# Mutating a minibinder against cobalamin operon protein

The target is cobalamin operon protein: MSCHEIEALRLGLMNVLGVGDDSTRDHAEKELEGHLEGPIKGLAEAESLTEIERHLDAALVDLEEEVAALDSEDPEFDYTRGRLLEVRNAERAIQRLRTQGSSIVDGLGDAHDTLHETFPVEE

The starting binder: SEELIRKVKRVLAKLGVSDEDLEMIEELMPDLSPEEREKVAIVYRDAVRLLAKNPKKAEEFIEQQ

Every structure and binding outcome here comes from computation, not measurement.

## 1. L28A

Binder Leu28 rests against target Leu49. Does L28A strengthen the binder's hold?

No, predicted binding gets weaker. Ala28 makes no lasting contact, and binder Ile25 loses target Val105. Alanine is probably too short to fill leucine's space.

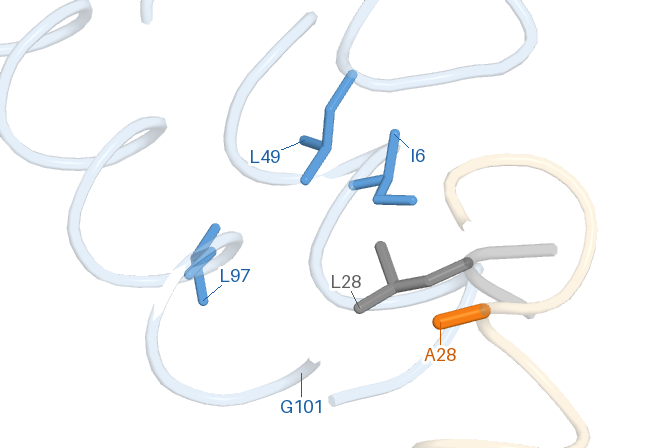
L28A near target Leu49 and Leu97, with the old side chain gray, the new one orange and target residues blue. Here and below, any dashes link polar atoms that lie close in one sampled model; a bond that most other predictions lack is treated as absent in the text.

## 2. E36A

Binder Glu36 hydrogen-bonds to target Ser102 and touches Val105. Would you agree that E36A beats the incumbent, the best design so far?

Disagree; the two are predicted to be about equal, so the incumbent stays. Ala36 still touches Val105, and binder Glu27 picks up target Ile6. The lost hydrogen bond seems dispensable.

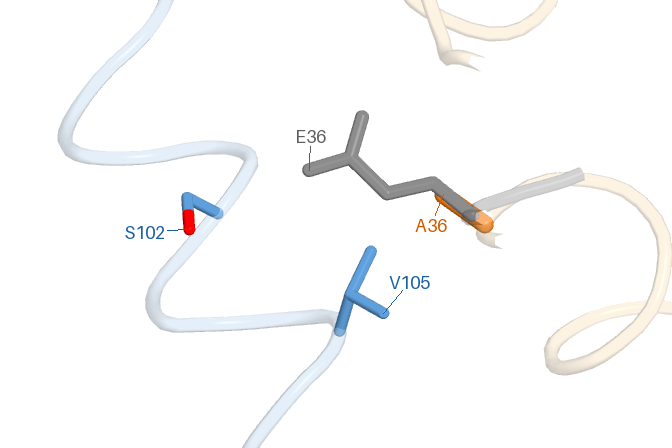
E36A beside target Ser102 and Val105.

## 3. L51K

Binder Leu51, in helix 3, lies against target Phe119. Is L51K better, worse or a tie?

Far worse, by prediction. The binder can no longer be placed reliably on the target. A charge may be unwelcome beside the nonpolar ring.

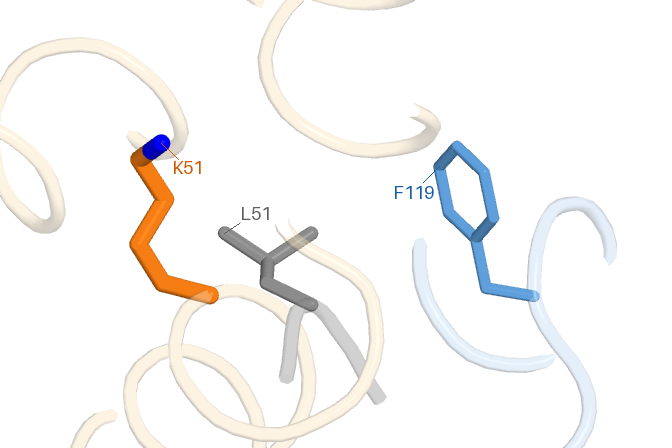
L51K beside target Phe119.

## 4. L51F

L51F replaces the same leucine next to target Phe119. Would it be a step backward?

No, the prediction is more like standing still. Phe51 has no stable contact, and binder Leu50 and Asn54 lose some packing. Staying nonpolar may matter more here than touching Phe119.

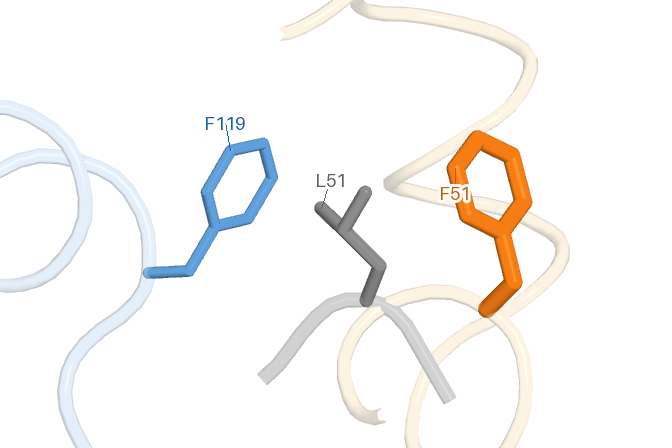
L51F beside target Phe119.

## 5. L28F, L32I and A47N

Binder Leu28 meets target Leu49, Leu32 meets target Val105, and Ala47 grazes target Leu115. Do L28F, L32I and A47N tighten the hold?

No, predicted binding is much weaker, and no dependable bound arrangement emerges. Crowding or a poorly placed polar group could be responsible, but no mutation can be singled out.

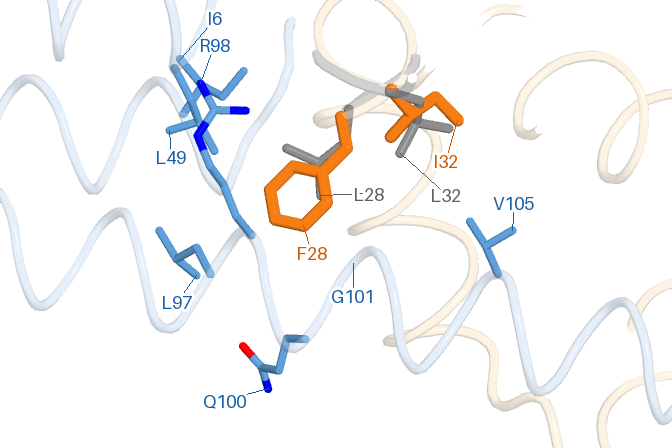
L28F and L32I near target Leu49, Leu97 and Val105.

## 6. V17M

Binder Val17, in a loop, touches target Leu108. V17M makes a better binder: agree or disagree?

Disagree; predicted binding is about equal. Met17 keeps Leu108 and also reaches target Gly107 and Ala111. The flexible chain seems to fit without adding much.

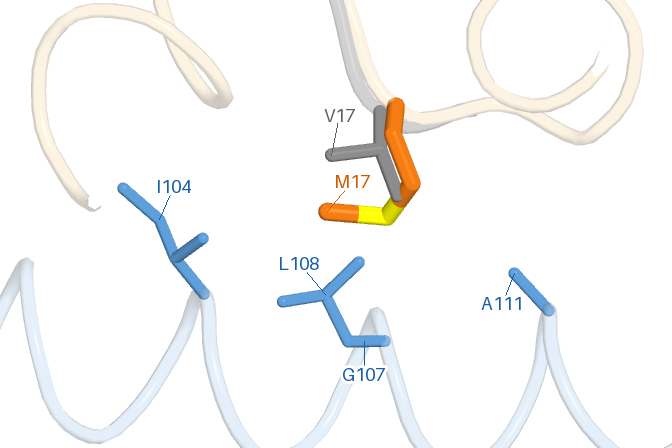
V17M near target Gly107, Leu108 and Ala111.

## 7. E27K

Binder Glu27, in helix 2, touches target Ser2 and Cys3 and hydrogen-bonds to the Cys3 backbone. Would you tag E27K better, worse or a tie?

Better, in the prediction, and this variant becomes the incumbent. Lys27 touches target Leu17 and Gly18 and hydrogen-bonds to the Leu17 backbone. Binder Asp31 also gains a salt bridge and a backbone hydrogen bond with target Arg98. Lysine can donate to a backbone carbonyl, as glutamate cannot, so the gain may come from that bond, Asp31's new ones, or both.

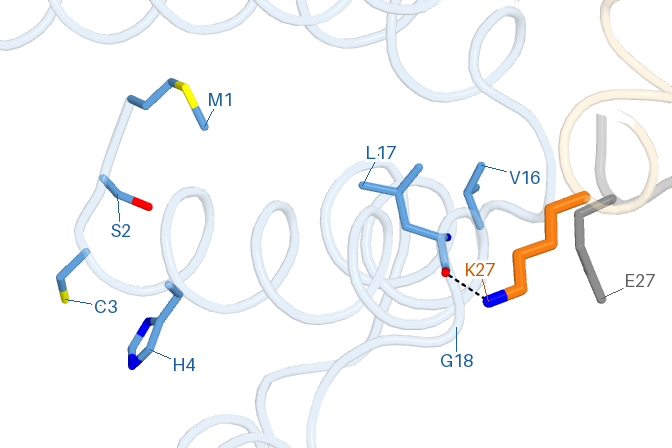
E27K among target Ser2, Cys3, Leu17 and Gly18.

## 8. V17W

Binder Val17 still sits against target Leu108. Would V17W set the binder back?

Yes, predicted binding worsens sharply. Trp17 touches target Ile104 and Leu108, but binder Leu12 loses Leu108 and binder Ile25 loses target Val105. Unlike methionine, the large rigid ring probably pries its neighbors away.

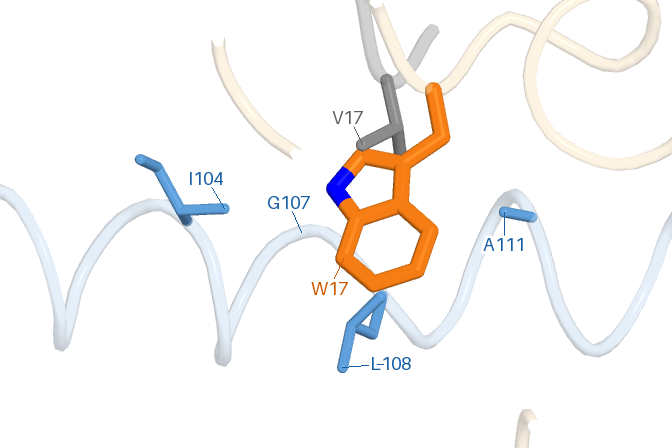
V17W near target Ile104 and Leu108.

## 9. K39L

Binder Lys39, in helix 3, leans on target Val105. Does K39L strengthen the grip?

No, predicted binding stays roughly where it was. Leu39 meets target Gly109 instead, while binder Leu12 and Val40 lose target Leu108. The gain and losses may cancel.

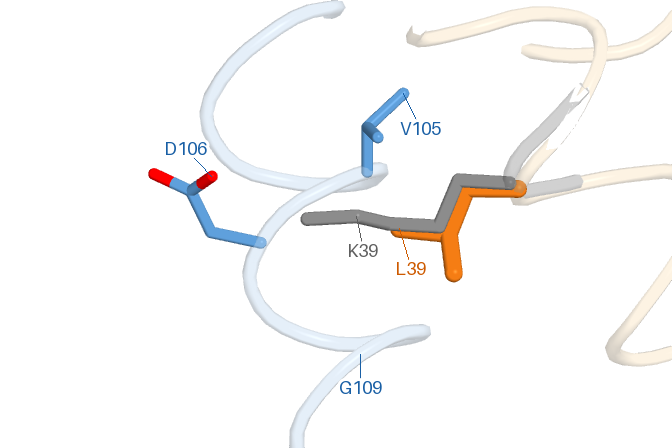
K39L near target Val105 and Gly109.

## 10. I25F, V43N and D46N

Binder Ile25 touches target Gly101, Ile104 and Val105. Binder Val43 covers target Leu108 and His112, and Asp46 hydrogen-bonds to target His112 and His116. Would you agree that I25F, V43N and D46N improve on the incumbent?

Disagree; the variant is predicted to bind far worse and has no trustworthy placement. Added bulk, lost nonpolar surface and lost charge are all plausible causes.

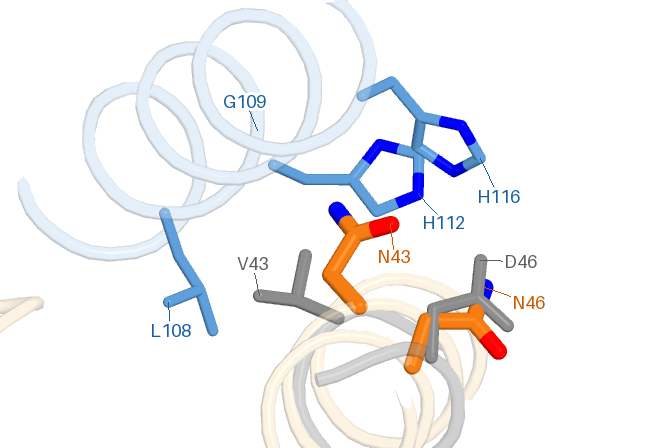
V43N and D46N near target Leu108, His112 and His116.

## 11. K27R, P30I and D46N

Binder Lys27 engages target Leu17 and Gly18, Pro30 brushes target Ser48, and Asp46 bonds to the target's two histidines, 112 and 116. Is K27R with P30I and D46N better, worse or a tie?

Much worse, as modelled. The binder shifts, none of the new residues holds a contact, and binder Leu50 loses target Phe119. D46N now appears in two large losses, which makes it a suspect without isolating it.

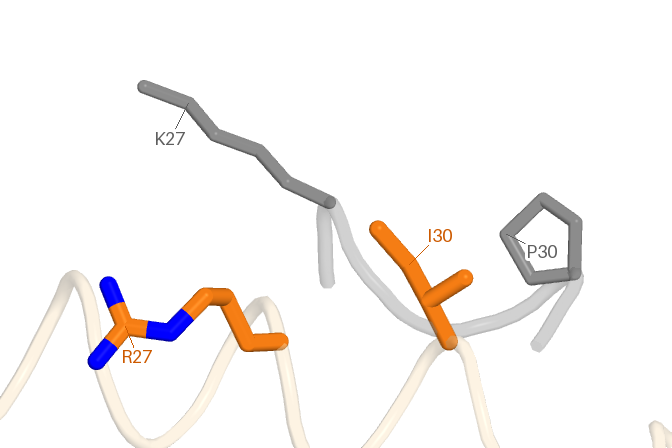
K27R and P30I, with the old binder overlaid on the new placement and no target residue near enough to draw.

## 12. D46P

D46P alone replaces the binder aspartate that bonds to target His112 and His116. Is that a step backward?

Yes, predicted binding worsens. Pro46 touches target His112 and Leu115 but makes neither hydrogen bond, and binder Leu12, Asp31 and Leu50 each lose an interaction. Besides removing those bonds, proline may distort helix 3.

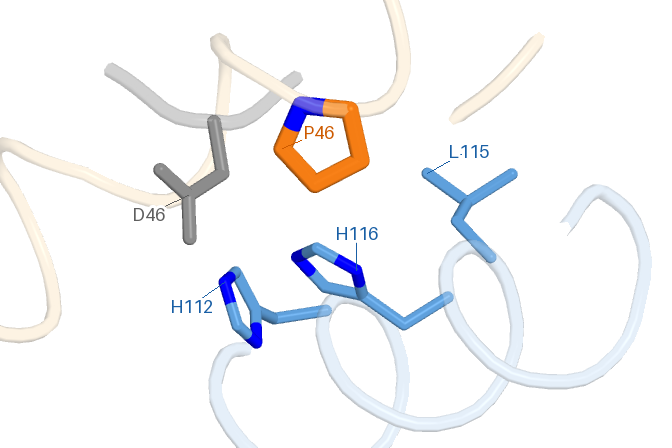
D46P near target His112, Leu115 and His116.

## 13. I25L, K57R and A58S

Binder Ile25 touches target Gly101, Ile104 and Val105. In binder helix 4, Lys57 bonds to the target's Thr118 backbone and touches Phe119, which Ala58 only skims. Do I25L, K57R and A58S strengthen the hold?

No, computed binding hardly moves. Leu25 keeps only Ile104, Arg57 repeats lysine's contacts, and Ser58 settles against Phe119. These conservative mutations seem to preserve what matters.

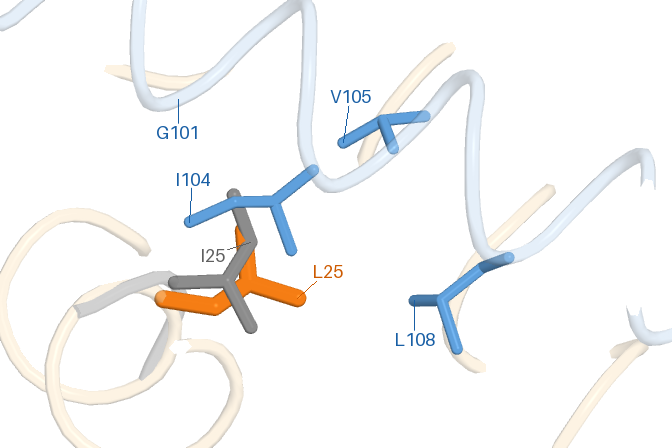
I25L near target Gly101, Ile104 and Val105.

## 14. D21R, A47E and L51V

Binder Asp21 touches target Ile104, Ala47 grazes target Leu115, and Leu51 meets target Phe119. D21R, A47E and L51V make a better binder: agree or disagree?

Disagree; it is predicted to bind worse. Arg21 keeps Ile104 and hydrogen-bonds to target Ser103, Glu47 presses on Leu115, and Val51 loses Phe119. A charge against nonpolar Leu115 might outweigh the new bond, though the effects cannot be separated.

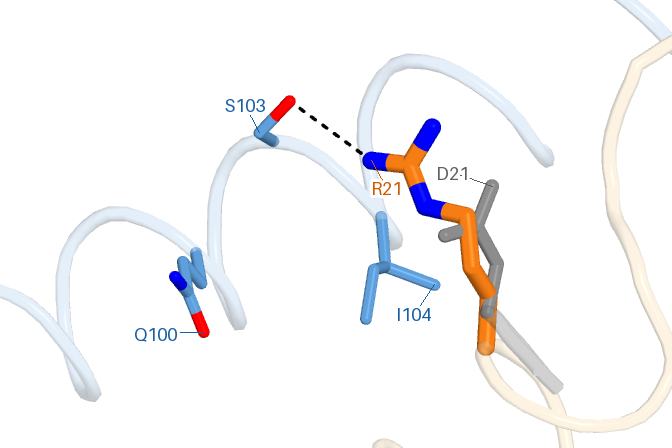
D21R near target Gln100, Ser103 and Ile104.

## 15. D21N, E36H and L51E

Binder Asp21 meets target Ile104, Glu36 meets target Ser102 and Val105, and Leu51 meets target Phe119. Are D21N, E36H and L51E together better, worse or a tie?

Far worse, by prediction. Asn21 and His36 keep the same neighbors, minus the Ser102 hydrogen bond, while Glu51 finds no stable partner. Binder Asp31 loses target Arg98, and binder Leu12 loses target Leu108. Given L51K, charge at position 51 is a likely but unproven cause.

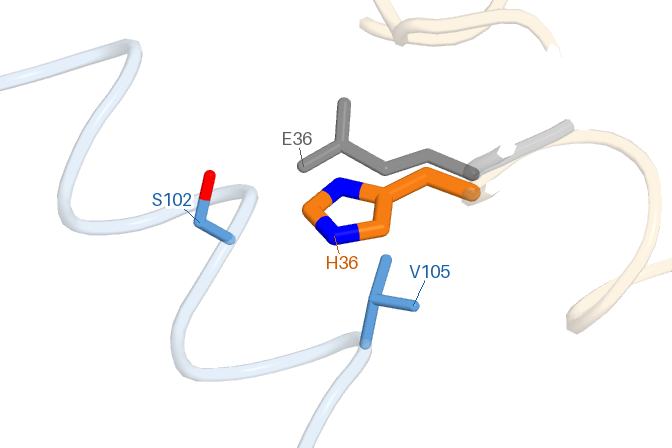
E36H beside target Ser102 and Val105.

## 16. I25L

Binder Ile25 spans target Gly101, Ile104 and Val105. Would I25L by itself lose ground?

No, predicted binding stands still. Leu25 keeps only Ile104, and binder Val17 gains target Gly107. Isoleucine's other contacts appear nonessential.

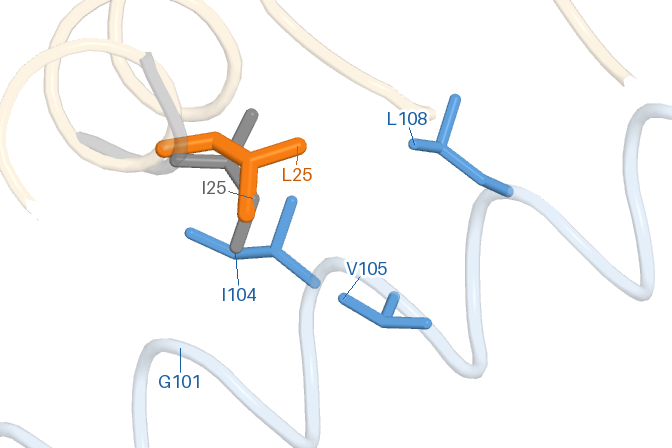
I25L among target Gly101, Ile104, Val105 and Leu108.

## 17. D31V

Binder Asp31, at the end of helix 2, touches target Ser48 and Leu49. It hydrogen-bonds to the target's Leu49 and Thr50 backbone and Thr50 side chain, and pairs with Arg98. Does D31V strengthen the hold?

No, predicted binding weakens. Val31 keeps only Leu49 packing and its backbone bond to Arg98, and binder Leu12 and Leu28 lose contacts. The missing carboxylate probably explains the drop.

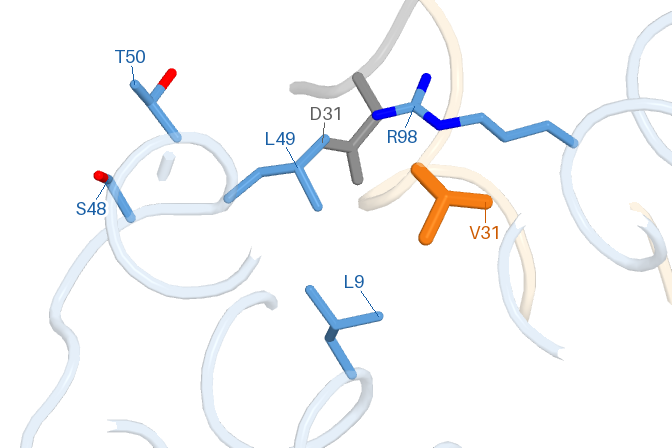
D31V near target Ser48, Leu49, Thr50 and Arg98.

## 18. D31R

D31R reverses the charge of that same binder residue, between target Thr50 and Arg98. Would you agree that it beats the incumbent?

Disagree; it is expected to bind worse. Arg31 touches target Leu49 and bonds to the target backbone there and at Ala46, but loses Thr50 and Arg98. Binder Lys27, Leu32 and Glu36 also lose interactions. Neighboring backbone amides and a positive arginine probably suit an acid better.

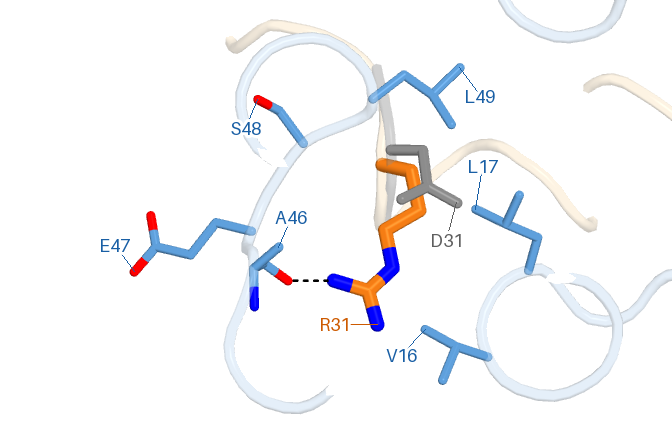
D31R near target Ala46 and Leu49, with the old binder overlaid on the new placement.

## 19. M24F, I25V and L32F

Binder Met24 touches target Gln100 and Ile104, Ile25 touches target Gly101, Ile104 and Val105, and Leu32 touches Val105. Would M24F, I25V and L32F be a step backward?

No, they are a predicted step forward, and the variant becomes the incumbent. Phe24 keeps methionine's partners and adds target Leu17, Leu97 and Gly101. Phe32 covers Gly101 and Val105, Val25 keeps Ile104, and binder Val40 loses target Leu108. Glycine has no side chain, so the rings may fill space above Gly101 while the smaller valine makes room. The credit belongs to the set.

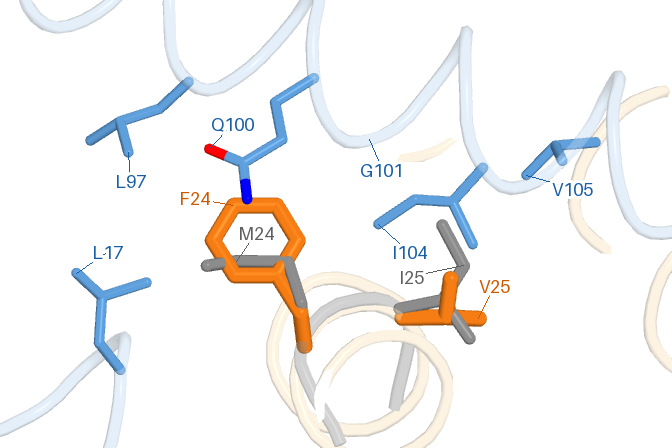
M24F and I25V near target Leu17, Leu97, Gly101 and Ile104.

## The resulting binder

The best design carries M24F, I25V, E27K and L32F, and is predicted to bind far better than the start.

Its sequence: SEELIRKVKRVLAKLGVSDEDLEFVEKLMPDFSPEEREKVAIVYRDAVRLLAKNPKKAEEFIEQQ

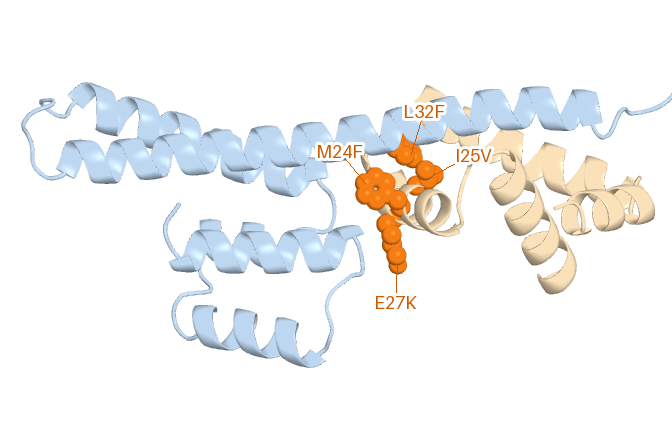
The final complex, with the target pale blue, the binder pale orange and the mutated side chains as orange spheres.

## What this target wants

The predictions favor nonpolar cover along the target helix from Leu97 to Thr118, and on Phe119 just beyond. Near target Gly101, they favor binder Phe24 and Phe32 combined with Val25, and leucine over alanine at 28. Binder Leu15, Val43, Leu50 and Phe61 extend the cover, though none is tested alone.

Among the binder's polar positions, they favor lysine at 27, aspartate at 31 facing target Thr50 and Arg98, and probably aspartate at 46 facing target His112 and His116. Binder positions 25, 36 and 39 tolerate some change.

They favor keeping binder position 17 valine or methionine, and 51 leucine or phenylalanine. They argue against tryptophan at 17, losing the acid at 31, proline at 46 and a charge at 51.